Side-chain changes in a nanobody designed against a bacterial HocA family protein

The starting design was a 126-residue nanobody (VHH) that rested all three of its CDR loops on a bacterial Immunity 26/phosphotriesterase HocA family protein. All structures and binding changes described here were predicted by computation, and none was measured.

Target sequence: MKKKQKKVVGDIVQIELADGSLCFGRVLNSPLMAFYDLNTTKTPPFEEIINQPILFKVWLMDYAVTSGHWKIIHHADLEEDLQVDVDFYKQDLISKKLFIHRGSNELPATYEQCANLECAAVWDPVHIEDRLRDHYLGLPNKWVESLRIKR

Starting nanobody: EVQLVESGGGLVQPGGSLRLSCAASGRTYDLFAMAWFRQAPGQEREFVAGIVLLRGETLYADSVRGRFTNSRDNSKNTLYLQMNSLRAEDTAVYYCAASDELDDDRIMSTSLYTYWGQGTLVTVSS

Here is the predicted structure of the unmutated complex.
Amino acid sequence: MKKKQKKVVGDIVQIELADGSLCFGRVLNSPLMAFYDLNTTKTPPFEEIINQPILFKVWLMDYAVTSGHWKIIHHADLEEDLQVDVDFYKQDLISKKLFIHRGSNELPATYEQCANLECAAVWDPVHIEDRLRDHYLGLPNKWVESLRIKR
Amino acid sequence: EVQLVESGGGLVQPGGSLRLSCAASGRTYDLFAMAWFRQAPGQEREFVAGIVLLRGETLYADSVRGRFTNSRDNSKNTLYLQMNSLRAEDTAVYYCAASDELDDDRIMSTSLYTYWGQGTLVTVSS
């Protein structure tokens, strides 16, 4: 049974992929998580991790970290550029209308305004692991595809 | 292979409540959607409530909106249907269904769903 953890903004988590390789995430303001563009076979020093580009930021189910599934391996105060709000898009599944979720607001939006935004969905750790694996294999990810804007 | 097992059915008076459970096992990792359907004698299966697992959004048939609530546990292995303010016309066998097909235009259609449970009987009677 995995050891429960208390997550704190600025925590760095280690993510083991199905092939045994490692990826890393950063705990942002709840429920946001950032994922680094880094795939390794051994845990590097935390400075090496946090200096990598961010691949994506999404909302994440808390249990990914609090259950002990993704181990907290280090803590560092969060950089200012990781403290900014992140816009997400929403689409009504019946009417197909689009909105931008910004802070506490939802604003009607066009396809073009939403095209480069993540969907306002709360991800589970297993699907993030699949997304990361697909990225490093050069494959499209079916969960990302399922969240594409419907026209 | 995904296996679905429903439980929680029974006899209840009009105005009463029941909570149905659907335990999913097997290769649940690939599931895109889960739903409840029901079938009264002599009728086709009709959509009750559904959930797109990643989005977390729930869709409801008009006949149950405001009375039934779909939810799941954090592990995503169990889907619940909380049924309140039950009426005689809610009497049916309730089926849990699941799909790994990524087609959110067919959430309310039986044609989307590959995996089905055995059903659990709900009887609403005085």

Residues are numbered sequentially along each chain, not by an antibody scheme. In the binder's CDR1, Tyr29 lay against target Val126, His127 and Asp130, and Asp30 formed a salt bridge with target Lys142. In CDR2, Leu54 met a hydrophobic target patch of Trp123, Trp143 and Leu147, while Arg55 leaned on target Leu93 and Leu147. In CDR3, Leu102 contacted target Lys142 and Ser146, and Asp104 and Asp105 paired with target Lys150 and Lys96, respectively. Every change below was made in the binder, and the parent was always the best design up to that point.

1. Glu57Gln removed the charge from a CDR2 residue that grazed target Leu93. Introducing it gave a predicted improvement in binding. Gln57 settled against Leu93 and hydrogen-bonded to its backbone, probably because a neutral amide can donate a hydrogen bond and is easier to bury beside a leucine than a carboxylate. This variant became the parent.

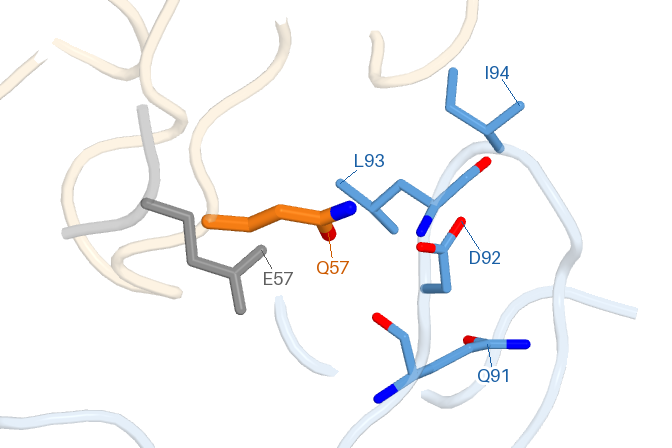
Glu57Gln beside target Gln91, Asp92, Leu93 and Ile94, with the old side chain in gray, the new one in orange and target residues in blue. Throughout, dashed lines are the polar contacts of just the one model drawn; the text follows the consensus of the predictions, so the two can differ.

2. Phe32Tyr/Leu102Phe altered a residue that brushed target Ser146 and the leucine that lay on Lys142 and Ser146. With these changes, the binder was expected to bind more tightly. Tyr32 remained marginal, whereas Phe102 kept the leucine's contacts and also reached target Trp143. Binder Asp104 lost its packing against target Lys150. The larger aromatic surface at 102 was a plausible cause, although this variant did not separate the two changes. Both were carried forward.

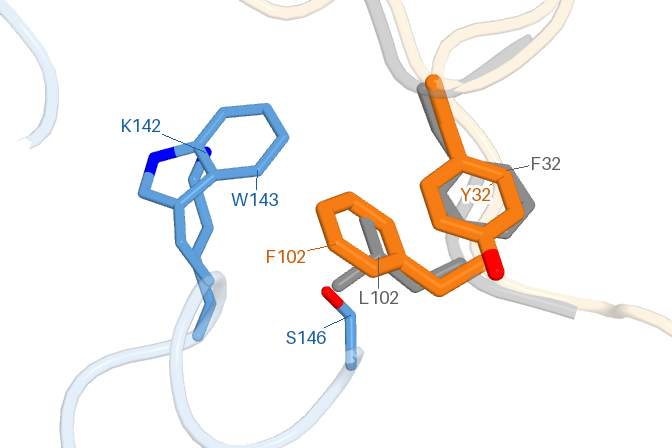
Leu102Phe and Phe32Tyr with target Lys142, Trp143 and Ser146.

3. Thr110Glu placed a charge at a CDR3 position that had no persistent contact with the target. The variant showed essentially unchanged predicted binding. Glu110 likewise found no partner, which presumably explained the indifference, and the parent was kept.

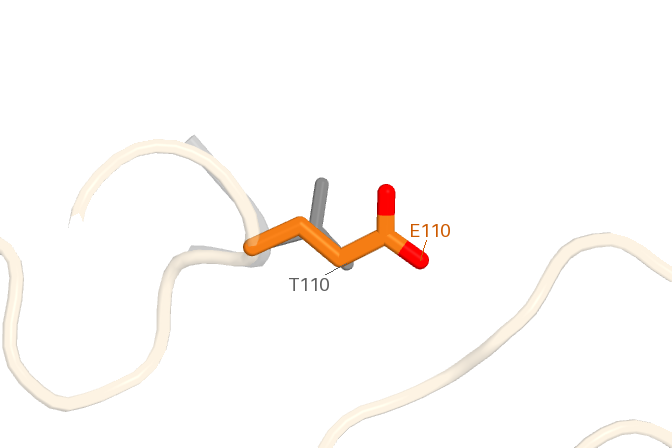
Thr110Glu, with no target residue near enough to be drawn.

4. Tyr29Ser removed a ring that rested on target Val126, at a residue whose backbone hydrogen-bonded to target His127. Modeling suggested that the binder roughly retained its affinity. Ser29 lost the packing but kept the backbone bond, so the ring appeared to contribute little. The change was not adopted.

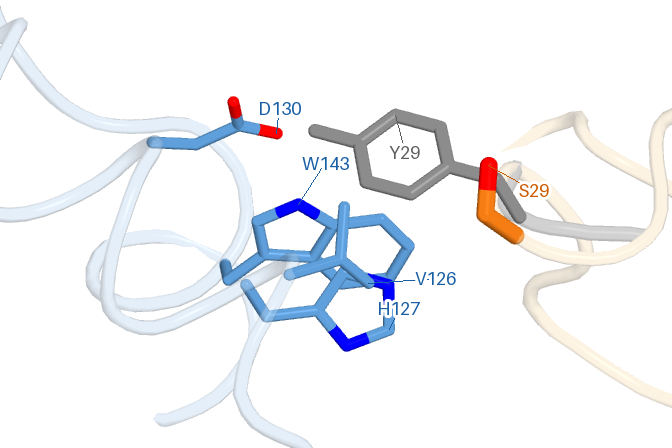
Tyr29Ser near target Val126, His127, Asp130 and Trp143.

5. Asp30Val/Tyr32Gly/Arg55Lys/Asp104Ser replaced the aspartates paired with target Lys142 and Lys150, along with the ring near Ser146. It also replaced Arg55, which lay on target Leu93, Cys119 and Leu147, hydrogen-bonded to the backbones of Ser146 and Arg148, and sat near the like charge of Lys150. Introducing this set produced a large decline in predicted binding. No reliable pose emerged, so new contacts could not be assigned. Removing two salt bridges may have contributed.

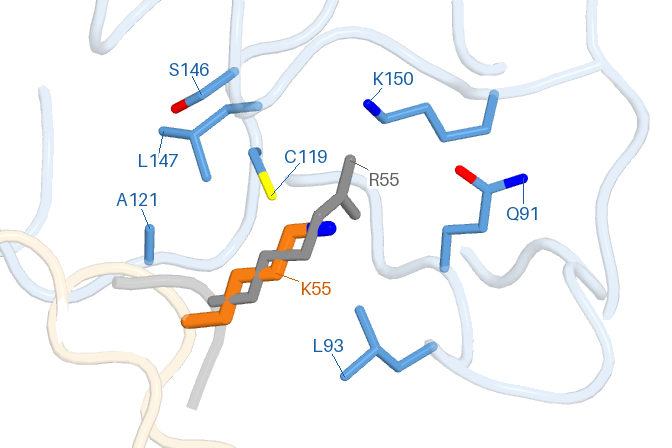
Arg55Lys among target Leu93, Cys119, Ser146, Leu147 and Lys150.

6. Val52Thr/Arg55Lys/Gln57Arg/Phe102Leu changed three CDR2 residues that touched target Leu93 and removed the ring that reached Trp143. With these changes, the binder was expected to bind far less tightly. The model could not place it with confidence. Giving up both Gln57 and Phe102 was a possible cause, but no single change could be blamed.

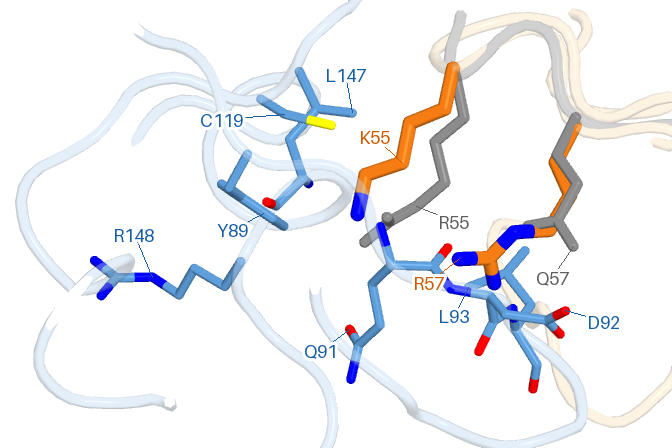
Arg55Lys and Gln57Arg, laid onto the parent's pose, near target Gln91, Asp92, Leu93, Cys119 and Leu147.

7. Tyr29Ser/Phe102Leu removed the ring on target Val126 and the ring on Lys142, Trp143 and Ser146. The variant showed poorer predicted binding. Leu102 did not reach Trp143, and binder Asp30 lost its salt bridge to Lys142, although Tyr32 packed more closely on target Ser146. Because Tyr29Ser alone had been about neutral, the comparison pointed to Phe102 as the useful side chain.

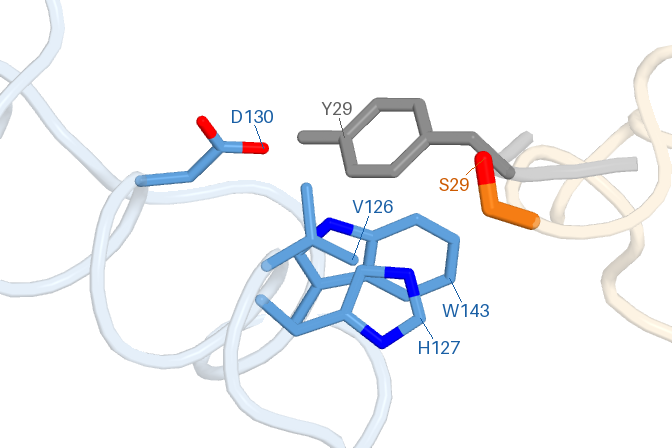
Tyr29Ser with target Val126, His127, Asp130 and Trp143.

8. Tyr29Phe/Asp104Arg took the hydroxyl from the ring on target Val126 and reversed the charge paired with target Lys150. Modeling suggested that the binder lost affinity. Phe29 kept only the backbone bond to His127, while Arg104 hydrogen-bonded to target Gln91 and lay against Lys150. Binder Arg55, Leu59 and Asp105 also gained contacts. Placing a cation beside a lysine may have outweighed these gains, though the two changes were not tested apart.

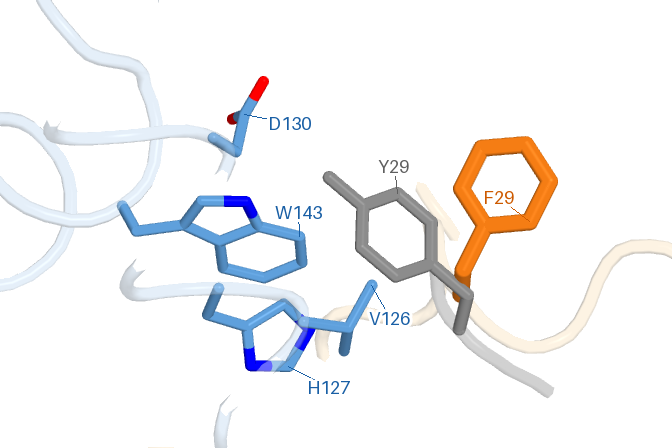
Tyr29Phe beside target Val126, His127, Asp130 and Trp143.

9. Tyr29Glu/Leu53Pro/Gln57Glu/Thr114Gln replaced the ring on target Val126, the amide bonded to target Leu93, and two residues, Leu53 and Thr114, without lasting contacts. Introducing these changes gave a steep decline in predicted binding. Glu29 kept the tyrosine's contacts, Pro53 grazed target Val122, and binder Leu54 gained a backbone hydrogen bond to that valine. However, Glu57 made no hydrogen bond to Leu93, and Arg55 lost its bond to target Arg148. Reversing the change from variant 1 probably accounted for part of the loss, and proline may have strained CDR2.

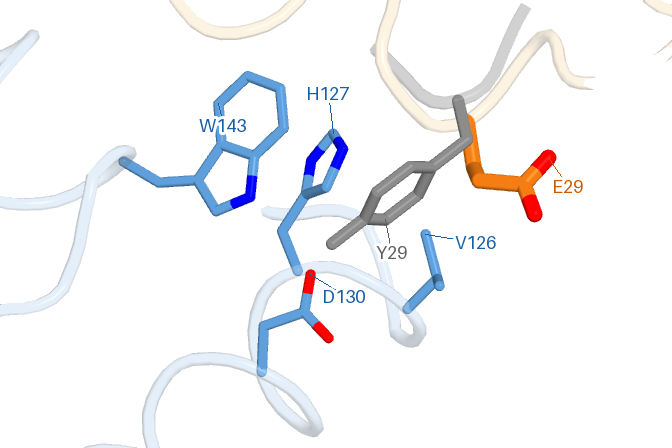
Tyr29Glu near target Val126, His127, Asp130 and Trp143.

10. Arg55Ser/Leu59Gln shortened the arginine spanning target Leu93, Cys119 and Leu147 and put a polar residue in place of a leucine on target Ile94. With this pair, the binder was expected to bind less tightly. Ser55 only skimmed target Ala120, Ala121 and Leu147, Gln59 stayed on Ile94, and binder Lys76 gained a hydrogen bond to the backbone of target Val122. Either the lost arginine contacts or the added polarity beside Ile94 could have been responsible.

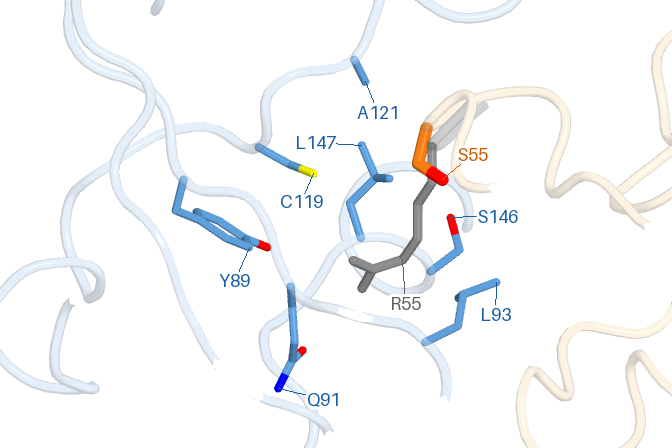
Arg55Ser among target Leu93, Cys119, Ala121 and Leu147.

11. Tyr29Arg/Leu31Gly/Leu54Tyr/Arg55Lys replaced the ring on target Val126, a leucine at the edge of Trp143, the leucine seated among Ala121, Trp123, Trp143 and Leu147, and the adjoining arginine. The variant showed much poorer predicted binding. Its position on the target was too uncertain to interpret. Tyrosine may have been too bulky for the patch around position 54, but that was not tested alone.

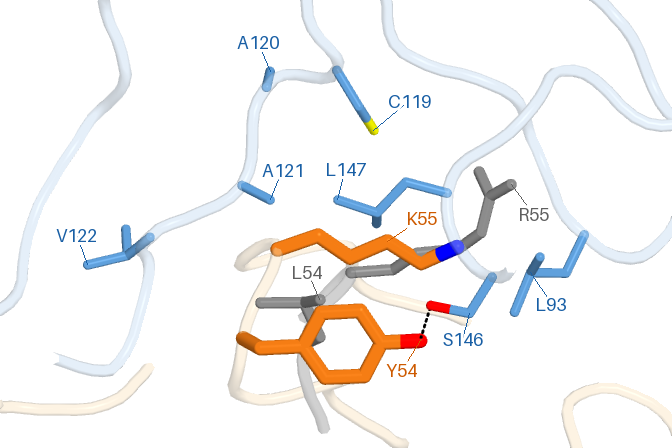
Arg55Lys and Leu54Tyr with target Leu93, Cys119, Ala121, Val122 and Leu147.

12. Asp30Tyr/Leu54Asn/Arg55Gly/Asp105Leu removed the partner of target Lys142, both CDR2 side chains on Leu147, and an aspartate that only lightly touched Lys96 in this parent. Modeling suggested that the binder lost a great deal of affinity. No dependable complex was obtained. A polar asparagine facing the tryptophans and the missing salt bridge were both plausible costs.

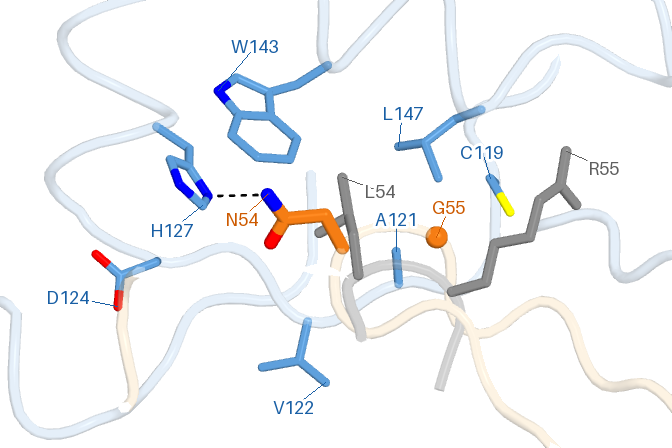
Leu54Asn and Arg55Gly near target Cys119, Ala121, Val122, Trp143 and Leu147.

13. Tyr29Gln/Asp30Asn/Leu59Tyr/Phe102Asp altered the ring on target Val126, the salt bridge to Lys142, the leucine on Ile94 and the ring on Trp143. Introducing them led to a predicted decline in binding. Asp102 formed a salt bridge with target Lys150 and a hydrogen bond with Ser146, and Tyr59 bonded to the backbone of target Leu93. Gln29 kept only its backbone bond, and Asn30 made faint contact with Lys142 and Trp143. The new polar bonds apparently failed to repay the lost aromatic packing and Lys142 pairing.

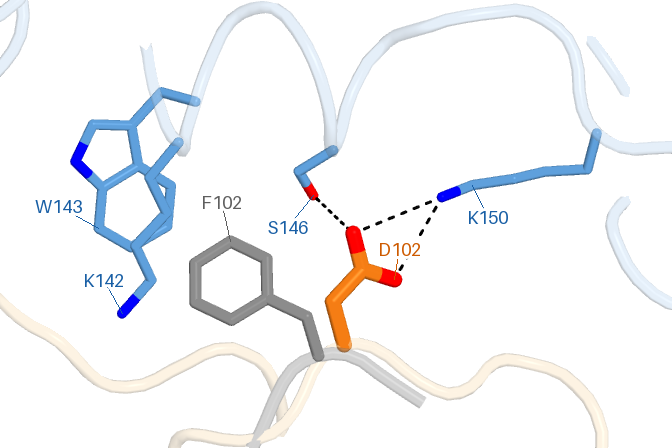
Phe102Asp with target Lys142, Trp143, Ser146 and Lys150.

14. Leu54Met/Arg55Thr/Asp104Ser/Ile107Leu changed the leucine in the target's tryptophan patch, the arginine on Leu93, Cys119 and Leu147, the aspartate paired with Lys150, and an isoleucine with no regular contact. With these changes, the binder was expected to bind more tightly. Met54 lay on target Trp123, Trp143 and Leu147 and formed a backbone-to-backbone hydrogen bond with Val122. Thr55, Ser104 and Leu107 made only light contacts, while binder Leu59 gained packing on target Leu93. Flexible methionine may have fitted the patch better, and removing Arg55 may have eased repulsion from Lys150, but neither effect was isolated. All four changes passed into the new parent.

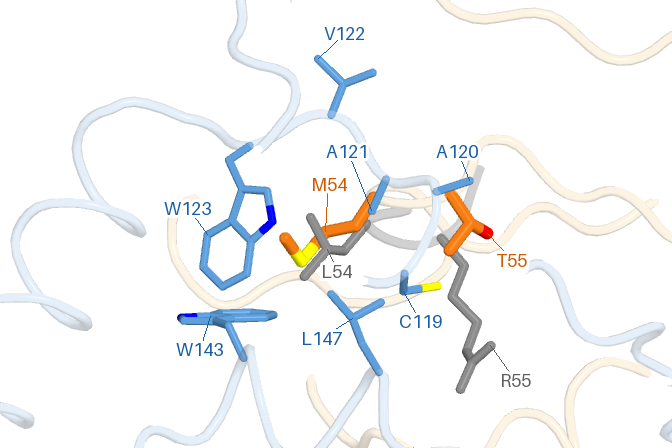
Leu54Met and Arg55Thr among target Ala121, Val122, Trp123, Trp143 and Leu147.

15. Asp105Trp replaced an aspartate that now formed salt bridges with both target Lys96 and Lys150. The variant showed poorer predicted binding. Trp105 lay against Lys96, and binder Tyr29, Ser104 and Leu107 gained contacts, but both salt bridges were gone. Charge pairing therefore seemed more valuable here than added surface.

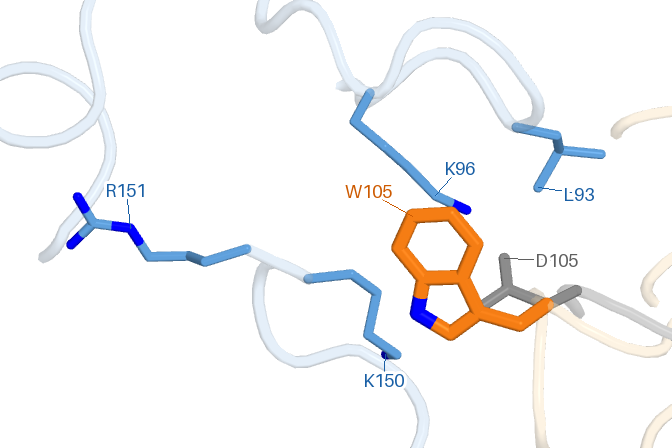
Asp105Trp beside target Leu93, Lys96, Lys150 and Arg151.

The best design overall was variant 14, which carried Phe32Tyr/Leu54Met/Arg55Thr/Glu57Gln/Leu102Phe/Asp104Ser/Ile107Leu. It was predicted to bind far better than the starting design, and its interface was modeled with confidence.

Final nanobody: EVQLVESGGGLVQPGGSLRLSCAASGRTYDLYAMAWFRQAPGQEREFVAGIVLMTGQTLYADSVRGRFTNSRDNSKNTLYLQMNSLRAEDTAVYYCAASDEFDSDRLMSTSLYTYWGQGTLVTVSS

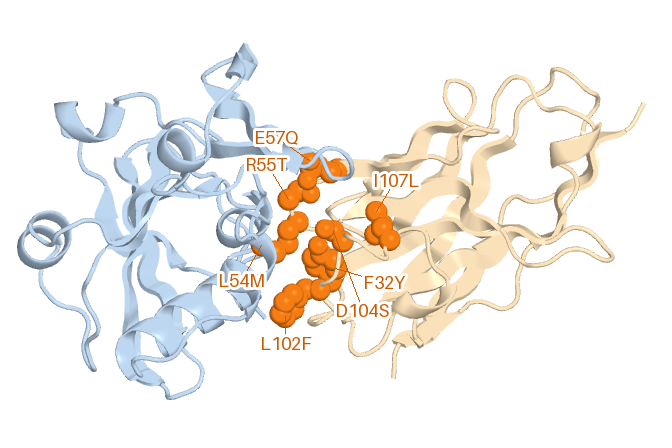
The whole final complex, with the target in pale blue, the binder in pale orange and side chains that differ from the start as orange spheres.

Taken together, the predictions favored a binder with hydrophobic side chains on the target's nonpolar patches and acidic ones facing its lysines. At binder position 54, methionine or leucine suited target Trp123, Trp143 and Leu147. Binder Val52, Gln57 and Leu59 surrounded target Leu93, and neutral glutamine was preferred to glutamate at 57, where it finally hydrogen-bonded to the backbone of target Gln91. Phenylalanine was preferred to leucine at 102, although only its contact with target Ser146 persisted in the final model. Aspartate was favored at 105, facing target Lys96 and Lys150, and on less direct evidence at 30, facing Lys142.

Position 29 held target His127 through its backbone and tolerated serine, and position 110 tolerated glutamate. Arg55 and Asp104 were dispensable in the final combination despite their earlier contacts. The predictions argued most directly against an acid at 57 and against trading Asp105 for a bulky aromatic. Tyrosine or asparagine at 54, lysine, glycine or serine at 55, aspartate at 102 and arginine at 104 appeared only in variants predicted to bind worse, but always alongside other changes, so the case for avoiding each was weaker.